An antibody Fv against the HP0420 hot dog fold protein

The chemical problem at this site was how to grip a few small hydrophobic side chains on β-strands crowded with lysines and glutamates. The target was the bacterial hot dog fold protein HP0420, also annotated as a methylthioribose-1-phosphate isomerase.

Target sequence: MELNTHLNISTSLCGKVVKLAEGYAEVLLHTTNQMRADTQGLVHGGFVFGAADFAAMSAVNDPHVVLGSSTSKFLAPLRVSDVVLLKAKVVAEKGKKREVAVEAFVKDKLVFEGSFVTFVLDSHILGDNK

Starting Fv: VH: EVQLVESGGGLVQPGGSLRLSCAASEFTVEYRIISWVRQAPGKGLEWVSVIGRGGRTLYADSVKGRFTISRDNSKNTLYLQMNSLRAEDTGVYYCARQLLRGLGYWGQGTLVTVSS VL: DIQMTQSPSSLSASVGDRVTITCQASQDIDDKLNWYQQKPGKAPKLLIFDADLLVTGVPSRFSASGSGTDFTFTISSLQPEDIATYYCHQTLGNPWTFGQGTRLEIK

Computed backbone of the complex, before any changes:
Amino acid sequence: MELNTHLNISTSLCGKVVKLAEGYAEVLLHTTNQMRADTQGLVHGGFVFGAADFAAMSAVNDPHVVLGSSTSKFLAPLRVSDVVLLKAKVVAEKGKKREVAVEAFVKDKLVFEGSFVTFVLDSHILGDNK
Amino acid sequence: EVQLVESGGGLVQPGGSLRLSCAASEFTVEYRIISWVRQAPGKGLEWVSVIGRGGRTLYADSVKGRFTISRDNSKNTLYLQMNSLRAEDTGVYYCARQLLRGLGYWGQGTLVTVSS
Amino acid sequence: DIQMTQSPSSLSASVGDRVTITCQASQDIDDKLNWYQQKPGKAPKLLIFDADLLVTGVPSRFSASGSGTDFTFTISSLQPEDIATYYCHQTLGNPWTFGQGTRLEIK
């Protein structure tokens, strides 16, 4: 199965898809010094959120998927040089709406969970004529 | 696949005690929100108790002070300790793992009968 | 506690019929209501999140709607395998509470 969305995403900042199936994706994020929030090596939560969103979009895997809303819980801190495995599963739908559950793990410890409400549009959100 | 298997049900006299177990596979109980839900014979579903990721617990008023939910992370197992049992505690007891905002994964249940 | 009242308590319908079950909350619960199916001798199965969001893999003949205090669950064309008891379940406030159930039979 090929990835059909977010093909130009920064894999260094948002992670890389390492497993893809219908309604399911896994993303691997290696945290780096660019992601640190302070001198002690704490990783800014925005980077695990960004990787989680990418995993959710990849699980839907439609060229016109967009994020509408999300809820997130940051369950443990991340440090530079952590290896984060994000698992995304499409769990519900209505019409063009898809809700995706995402969990993130470091060494099998749950560090993040979120719900991502996505929409599959008929065309690119920025429009084809602009 | 996610599985939950309840055990420990049986016949017990009023005032007695029983401990139910819920063995989990394909996920770690430590990191999940898991509930006990019961169903009296021929009746509807009643939420009993929940344990959260951080170990916070909540109980239905009908069981508060008598029932204790806990988990043993080394055995990947959830427990419901039921003390001071009453006839109205009779029913099938399910453990159920939360999926988003609903109870998405259920065990098959274990029967508890409280009778003289 | 938030009370959930289902109607009807039971109903019979023929294969192919449209079936409607209602659920009423004792207070405004926004869209925080789920629907479960319980087949005889089996554990409940979650069908619908948050009033109208269908769980992946659940057949499209199932749908639901509502917000506030009044909620509706619909089977657009009843199938023999839909024989079950259906429960609504509010998730706004603790304790989470279920409706008393609606037993559905085939004529």

Numbering runs sequentially along each chain. All structures and binding outcomes were computed, and none was measured.

At the start, heavy-chain Leu99 and Leu100 covered target Val91, heavy-chain arginines paired with target Glu99, Glu103 and Glu113, and light-chain CDR-L2 hydrogen-bonded to the target's backbone. Each mutant was built on, and compared with, the best design so far, called the reference.

Mutant 1. Swapping heavy-chain tyrosine 105 to arginine greatly worsened predicted binding. The tyrosine had only grazed target Lys89, and the mutant yielded no reliable pose. A positive charge beside that lysine may have been repelled, so the starting design remained the reference.

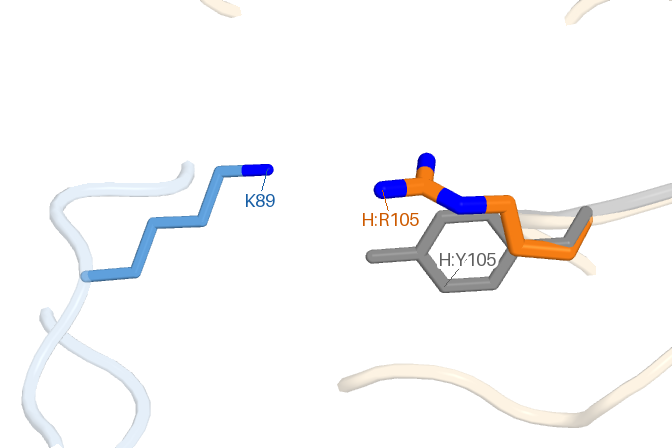
Heavy-chain tyrosine 105 to arginine, overlaid on the earlier pose near target Lys89, with the old side chain gray, the new one orange and target residues blue. The close-ups each come from a single predicted structure, whose polar contacts are dashed; the discussion ignores those that don't recur across predictions.

Mutant 2. With light-chain valine 55 to isoleucine, the modelled association was favored over the reference. Both side chains lightly touched target Val91 and Ala92, so the contacts did not explain the gain, though an extra carbon could suit this nonpolar spot. The swap was kept.

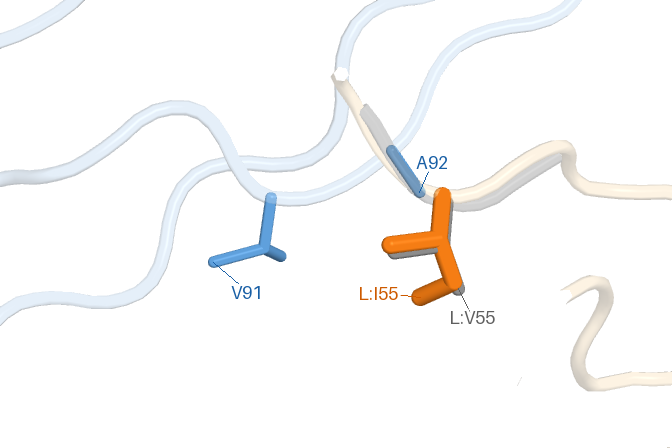
Light-chain valine 55 to isoleucine, beside target Val91 and Ala92.

Mutant 3. Combining heavy-chain arginine 97 to lysine and leucine 99 to arginine with light-chain leucine 54 to isoleucine and isoleucine 55 to leucine gave a far weaker predicted binder. Heavy-chain Arg97 had paired with target Glu103, heavy-chain Leu99 had covered target Val91, and the light-chain pair had lain along target Val91 to Glu93. No dependable pose emerged. Charge over the valine was one plausible cause, but no swap was isolated, and all were dropped.

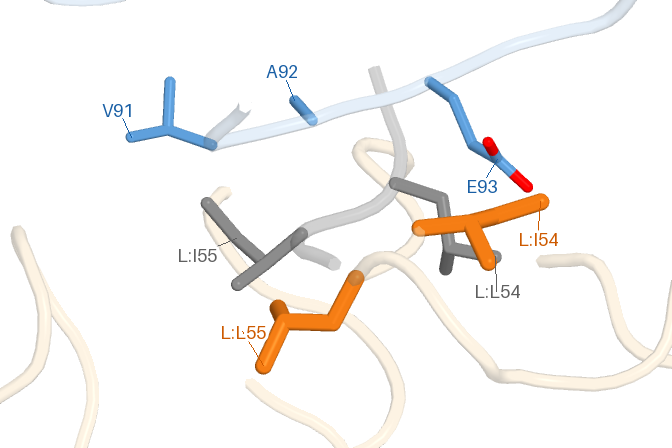
Light-chain leucine 54 to isoleucine and isoleucine 55 to leucine, with target Val91, Ala92 and Glu93.

Mutant 4. Once light-chain phenylalanine 49 to serine was introduced, the Fv was expected to bind much more weakly. This framework ring had just brushed target Ala92 and Glu99, and the mutant could not be placed with confidence. Perhaps the ring supported neighboring loops in a way serine could not. Phenylalanine stayed.

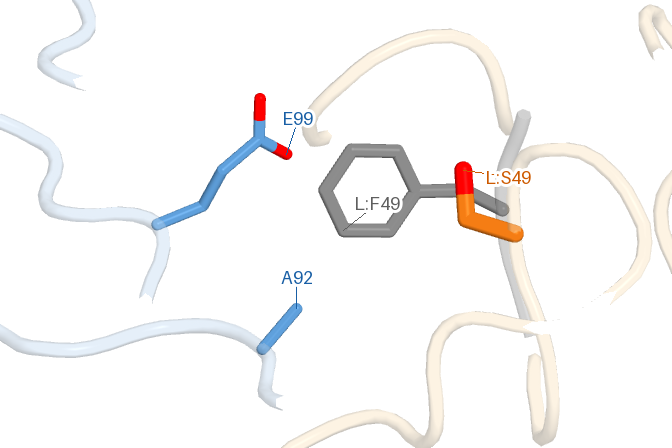
Light-chain phenylalanine 49 to serine, near target Ala92 and Glu99.

Mutant 5. Heavy-chain arginine 32 to tyrosine improved predicted binding. In CDR-H1, a salt bridge to target Glu103 gave way to a hydrogen bond and packing against the same glutamate, suggesting that a polar ring served better than charge here. Elsewhere, heavy-chain Tyr105 gained a hydrogen bond to target Lys89, while heavy-chain Arg53 lost its packing on target Glu113. This became the reference.

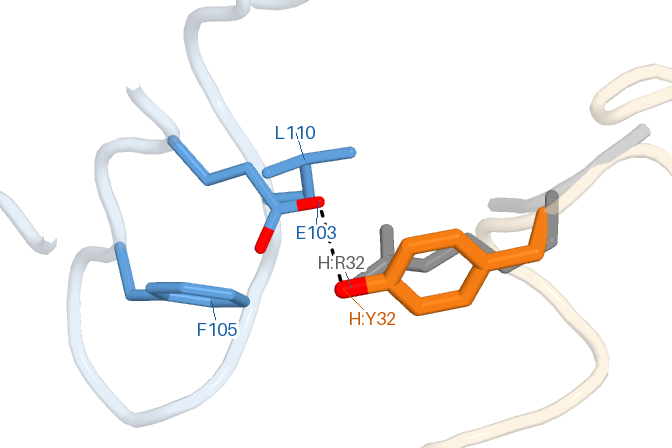
Heavy-chain arginine 32 to tyrosine, with target Glu103, Phe105 and Leu110.

Mutant 6. For heavy-chain tyrosine 31 to asparagine, the computed association was about on par with the reference. The ring had rested on target Lys109 and Leu110. The amide kept the leucine contact and hydrogen-bonded to the backbone of target Asp108 and Leu110, apparently an even trade. The reference stood.

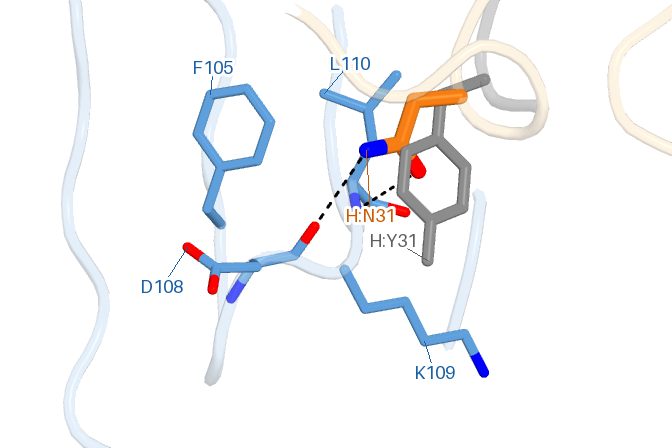
Heavy-chain tyrosine 31 to asparagine, with target Phe105, Asp108, Lys109 and Leu110.

Mutant 7. The mutant carrying heavy-chain leucine 100 to proline was predicted to be a far weaker binder. Leucine had reached from CDR-H3 to target Glu99, Ala101 and Ser115, whereas the mutant had no trustworthy pose. Proline, shorter and restrictive to the backbone, probably could not fill that space. Leucine was retained.

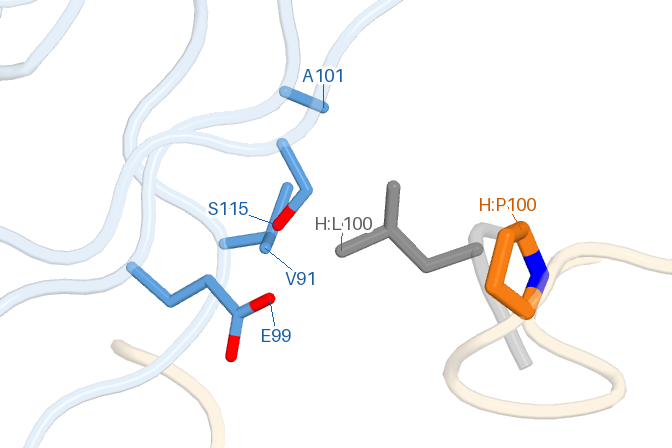
Heavy-chain leucine 100 to proline, overlaid on the earlier pose with target Val91, Glu99, Ala101 and Ser115.

Mutant 8. With heavy-chain tyrosine 31 to glycine and leucine 100 to isoleucine, plus light-chain aspartate 52 to lysine and isoleucine 55 to valine, the Fv became much weaker in the prediction. The swaps removed the ring on target Lys109 and Leu110, reshaped the contact with target Ala101, reversed the charge paired with target Lys94 and undid an earlier gain. With no reliable pose, the loss could not be apportioned, and none was kept.

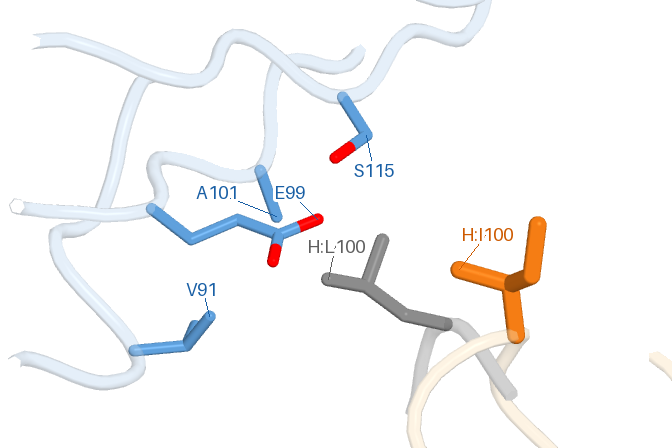
Heavy-chain leucine 100 to isoleucine, overlaid on the earlier pose with target Val91, Glu99, Ala101 and Ser115.

Mutant 9. Light-chain leucine 53 to methionine improved modelled binding. Leucine had packed against target Lys97, and methionine added target Ala92 and Glu93. Its flexible, unbranched side chain presumably fitted better among the long charged ones. Light-chain Thr56 also gained a hydrogen bond to the backbone of target Val91. This became the reference.

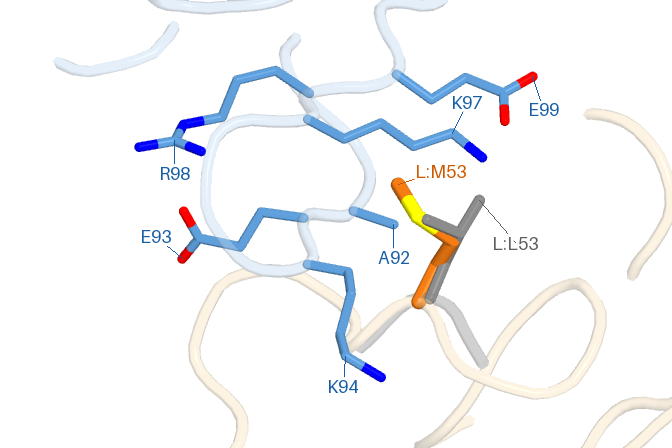
Light-chain leucine 53 to methionine, among target Ala92, Glu93, Lys94, Lys97, Arg98 and Glu99.

Mutant 10. With light-chain aspartate 52 to arginine, the predicted association was strongly disfavored. Aspartate had sat against target Lys94, while arginine only skimmed that lysine and target Glu93, and the hydrogen bond just gained by light-chain Thr56 vanished. Like-charge repulsion seemed likely, and would also fit the lysine in mutant 8. Aspartate stayed.

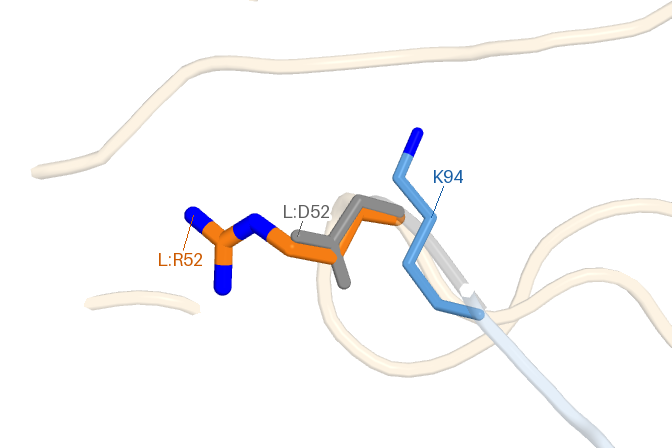
Light-chain aspartate 52 to arginine, beside target Lys94.

Mutant 11. Heavy-chain glycine 104 to tyrosine gave a roughly equivalent predicted binder. Glycine had made no lasting contact, and the new ring packed on target Lys89 and Val91. However, heavy-chain Tyr105 lost its hydrogen bond to that lysine, which may have cancelled the benefit. The reference was unchanged.

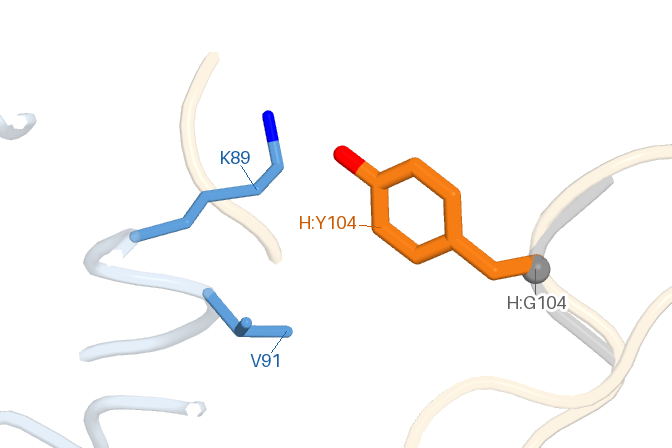
Heavy-chain glycine 104 to tyrosine, with target Lys89 and Val91.

Mutant 12. After heavy-chain threonine 28 to leucine and tyrosine 31 to asparagine, with light-chain aspartate 30 to serine and glycine 93 to serine, the Fv was expected to bind more tightly. Heavy-chain Leu28 newly grazed target Asp108, the asparagine repeated its backbone hydrogen bonds, and neither serine made steady contact. Light-chain Phe49 and Met53 packed on target Glu99 as heavy-chain Arg101 lost its salt bridge there. Asparagine alone had made little difference, so no single swap earned the credit. All were carried forward.

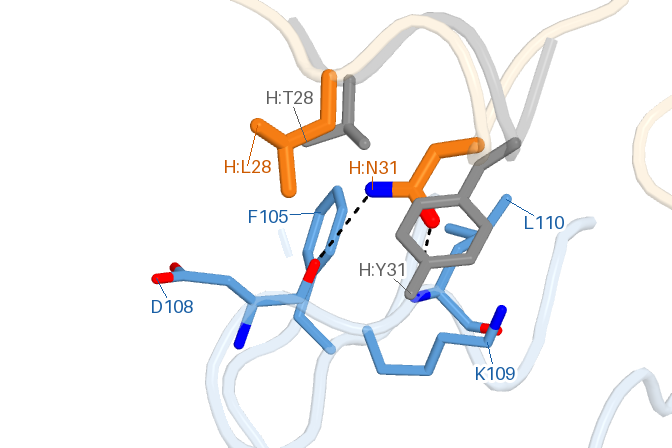
Heavy-chain tyrosine 31 to asparagine and threonine 28 to leucine, with target Phe105, Asp108, Lys109 and Leu110.

Mutant 13. The heavy-chain swaps leucine 28 to lysine, tyrosine 32 to asparagine, arginine 53 to lysine and leucine 99 to phenylalanine together sharply worsened predicted binding. Heavy-chain positions 28 and 32 lost touch with target Asp108 and Glu103, and heavy-chain Asn31 lost its backbone hydrogen bonds. The lysine at 53 kept the salt bridge to target Glu113 but not the packing on target Leu75 and Leu110, while phenylalanine still covered target Val91. The combined loss of heavy-chain contacts probably accounted for the result, and the set was discarded.

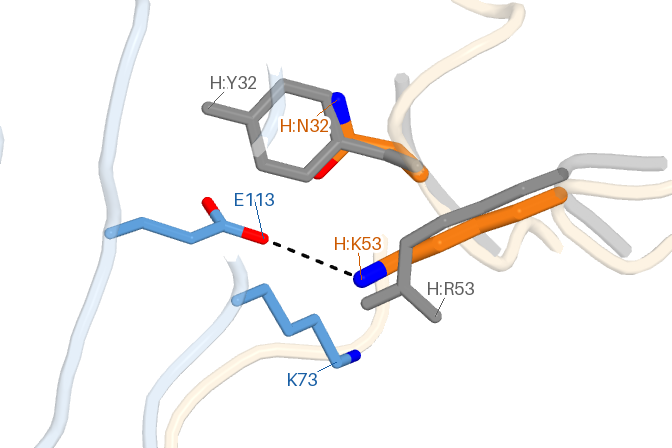
Heavy-chain arginine 53 to lysine and tyrosine 32 to asparagine, with target Lys73 and Glu113 and the old binder overlaid on the new pose.

Mutant 14. For heavy-chain glycine 102 to alanine with glycine 104 to tyrosine, the computed association was favored over the reference. The ring again packed on target Lys89 and Val91 at the cost of the heavy-chain Tyr105 hydrogen bond. Heavy-chain Leu99 reached target Ala101, and light-chain Asp50 no longer sat close to the like charge of target Glu99. Alanine made no steady contact but may have stiffened CDR-H3, although the reference had also changed since tyrosine was tried alone. Both swaps were kept.

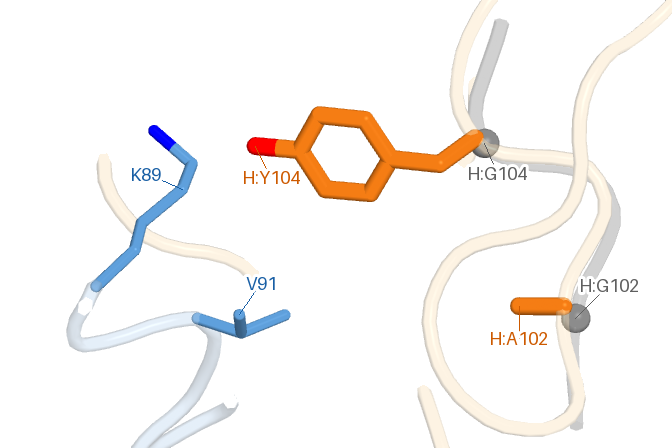
Heavy-chain glycine 104 to tyrosine and glycine 102 to alanine, with target Lys89 and Val91.

That last mutant was the best overall, with a confidently modelled interface and far better predicted binding than the start.

Final Fv: VH: EVQLVESGGGLVQPGGSLRLSCAASEFLVENYIISWVRQAPGKGLEWVSVIGRGGRTLYADSVKGRFTISRDNSKNTLYLQMNSLRAEDTGVYYCARQLLRALYYWGQGTLVTVSS VL: DIQMTQSPSSLSASVGDRVTITCQASQDISDKLNWYQQKPGKAPKLLIFDADMLITGVPSRFSASGSGTDFTFTISSLQPEDIATYYCHQTLSNPWTFGQGTRLEIK

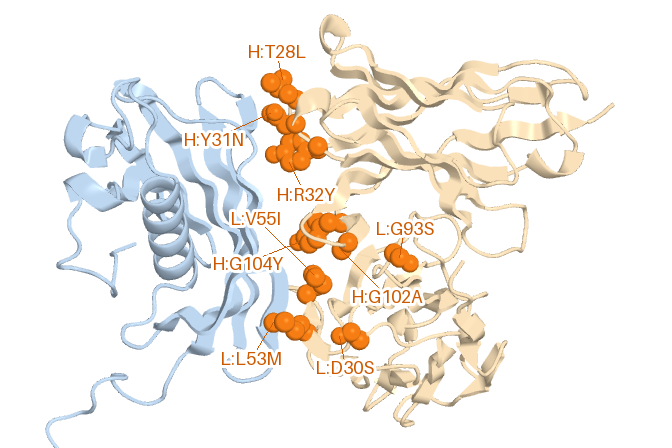
The final complex, with the target pale blue, the binder pale orange and side chains that differ from the start as orange spheres.

The predictions favored nonpolar cover for target Val91, Ala92 and Ala101, supplied by heavy-chain Leu99, Leu100 and Tyr104 and light-chain Met53 and Ile55, with light-chain Phe49 retained alongside. They favored hydrogen bonds to the target's backbone from light-chain Leu54 and Thr56, and accepted an amide at heavy-chain 31. Target Glu103 was best met by tyrosine at heavy-chain 32, and target Lys94 by aspartate at light-chain 52, while heavy-chain Arg53 offered both charge for target Glu113 and packing on nearby leucines. They disfavored new positive charges beside target Lys89 or Lys94, proline at heavy-chain 100, and serine in place of the light-chain framework ring.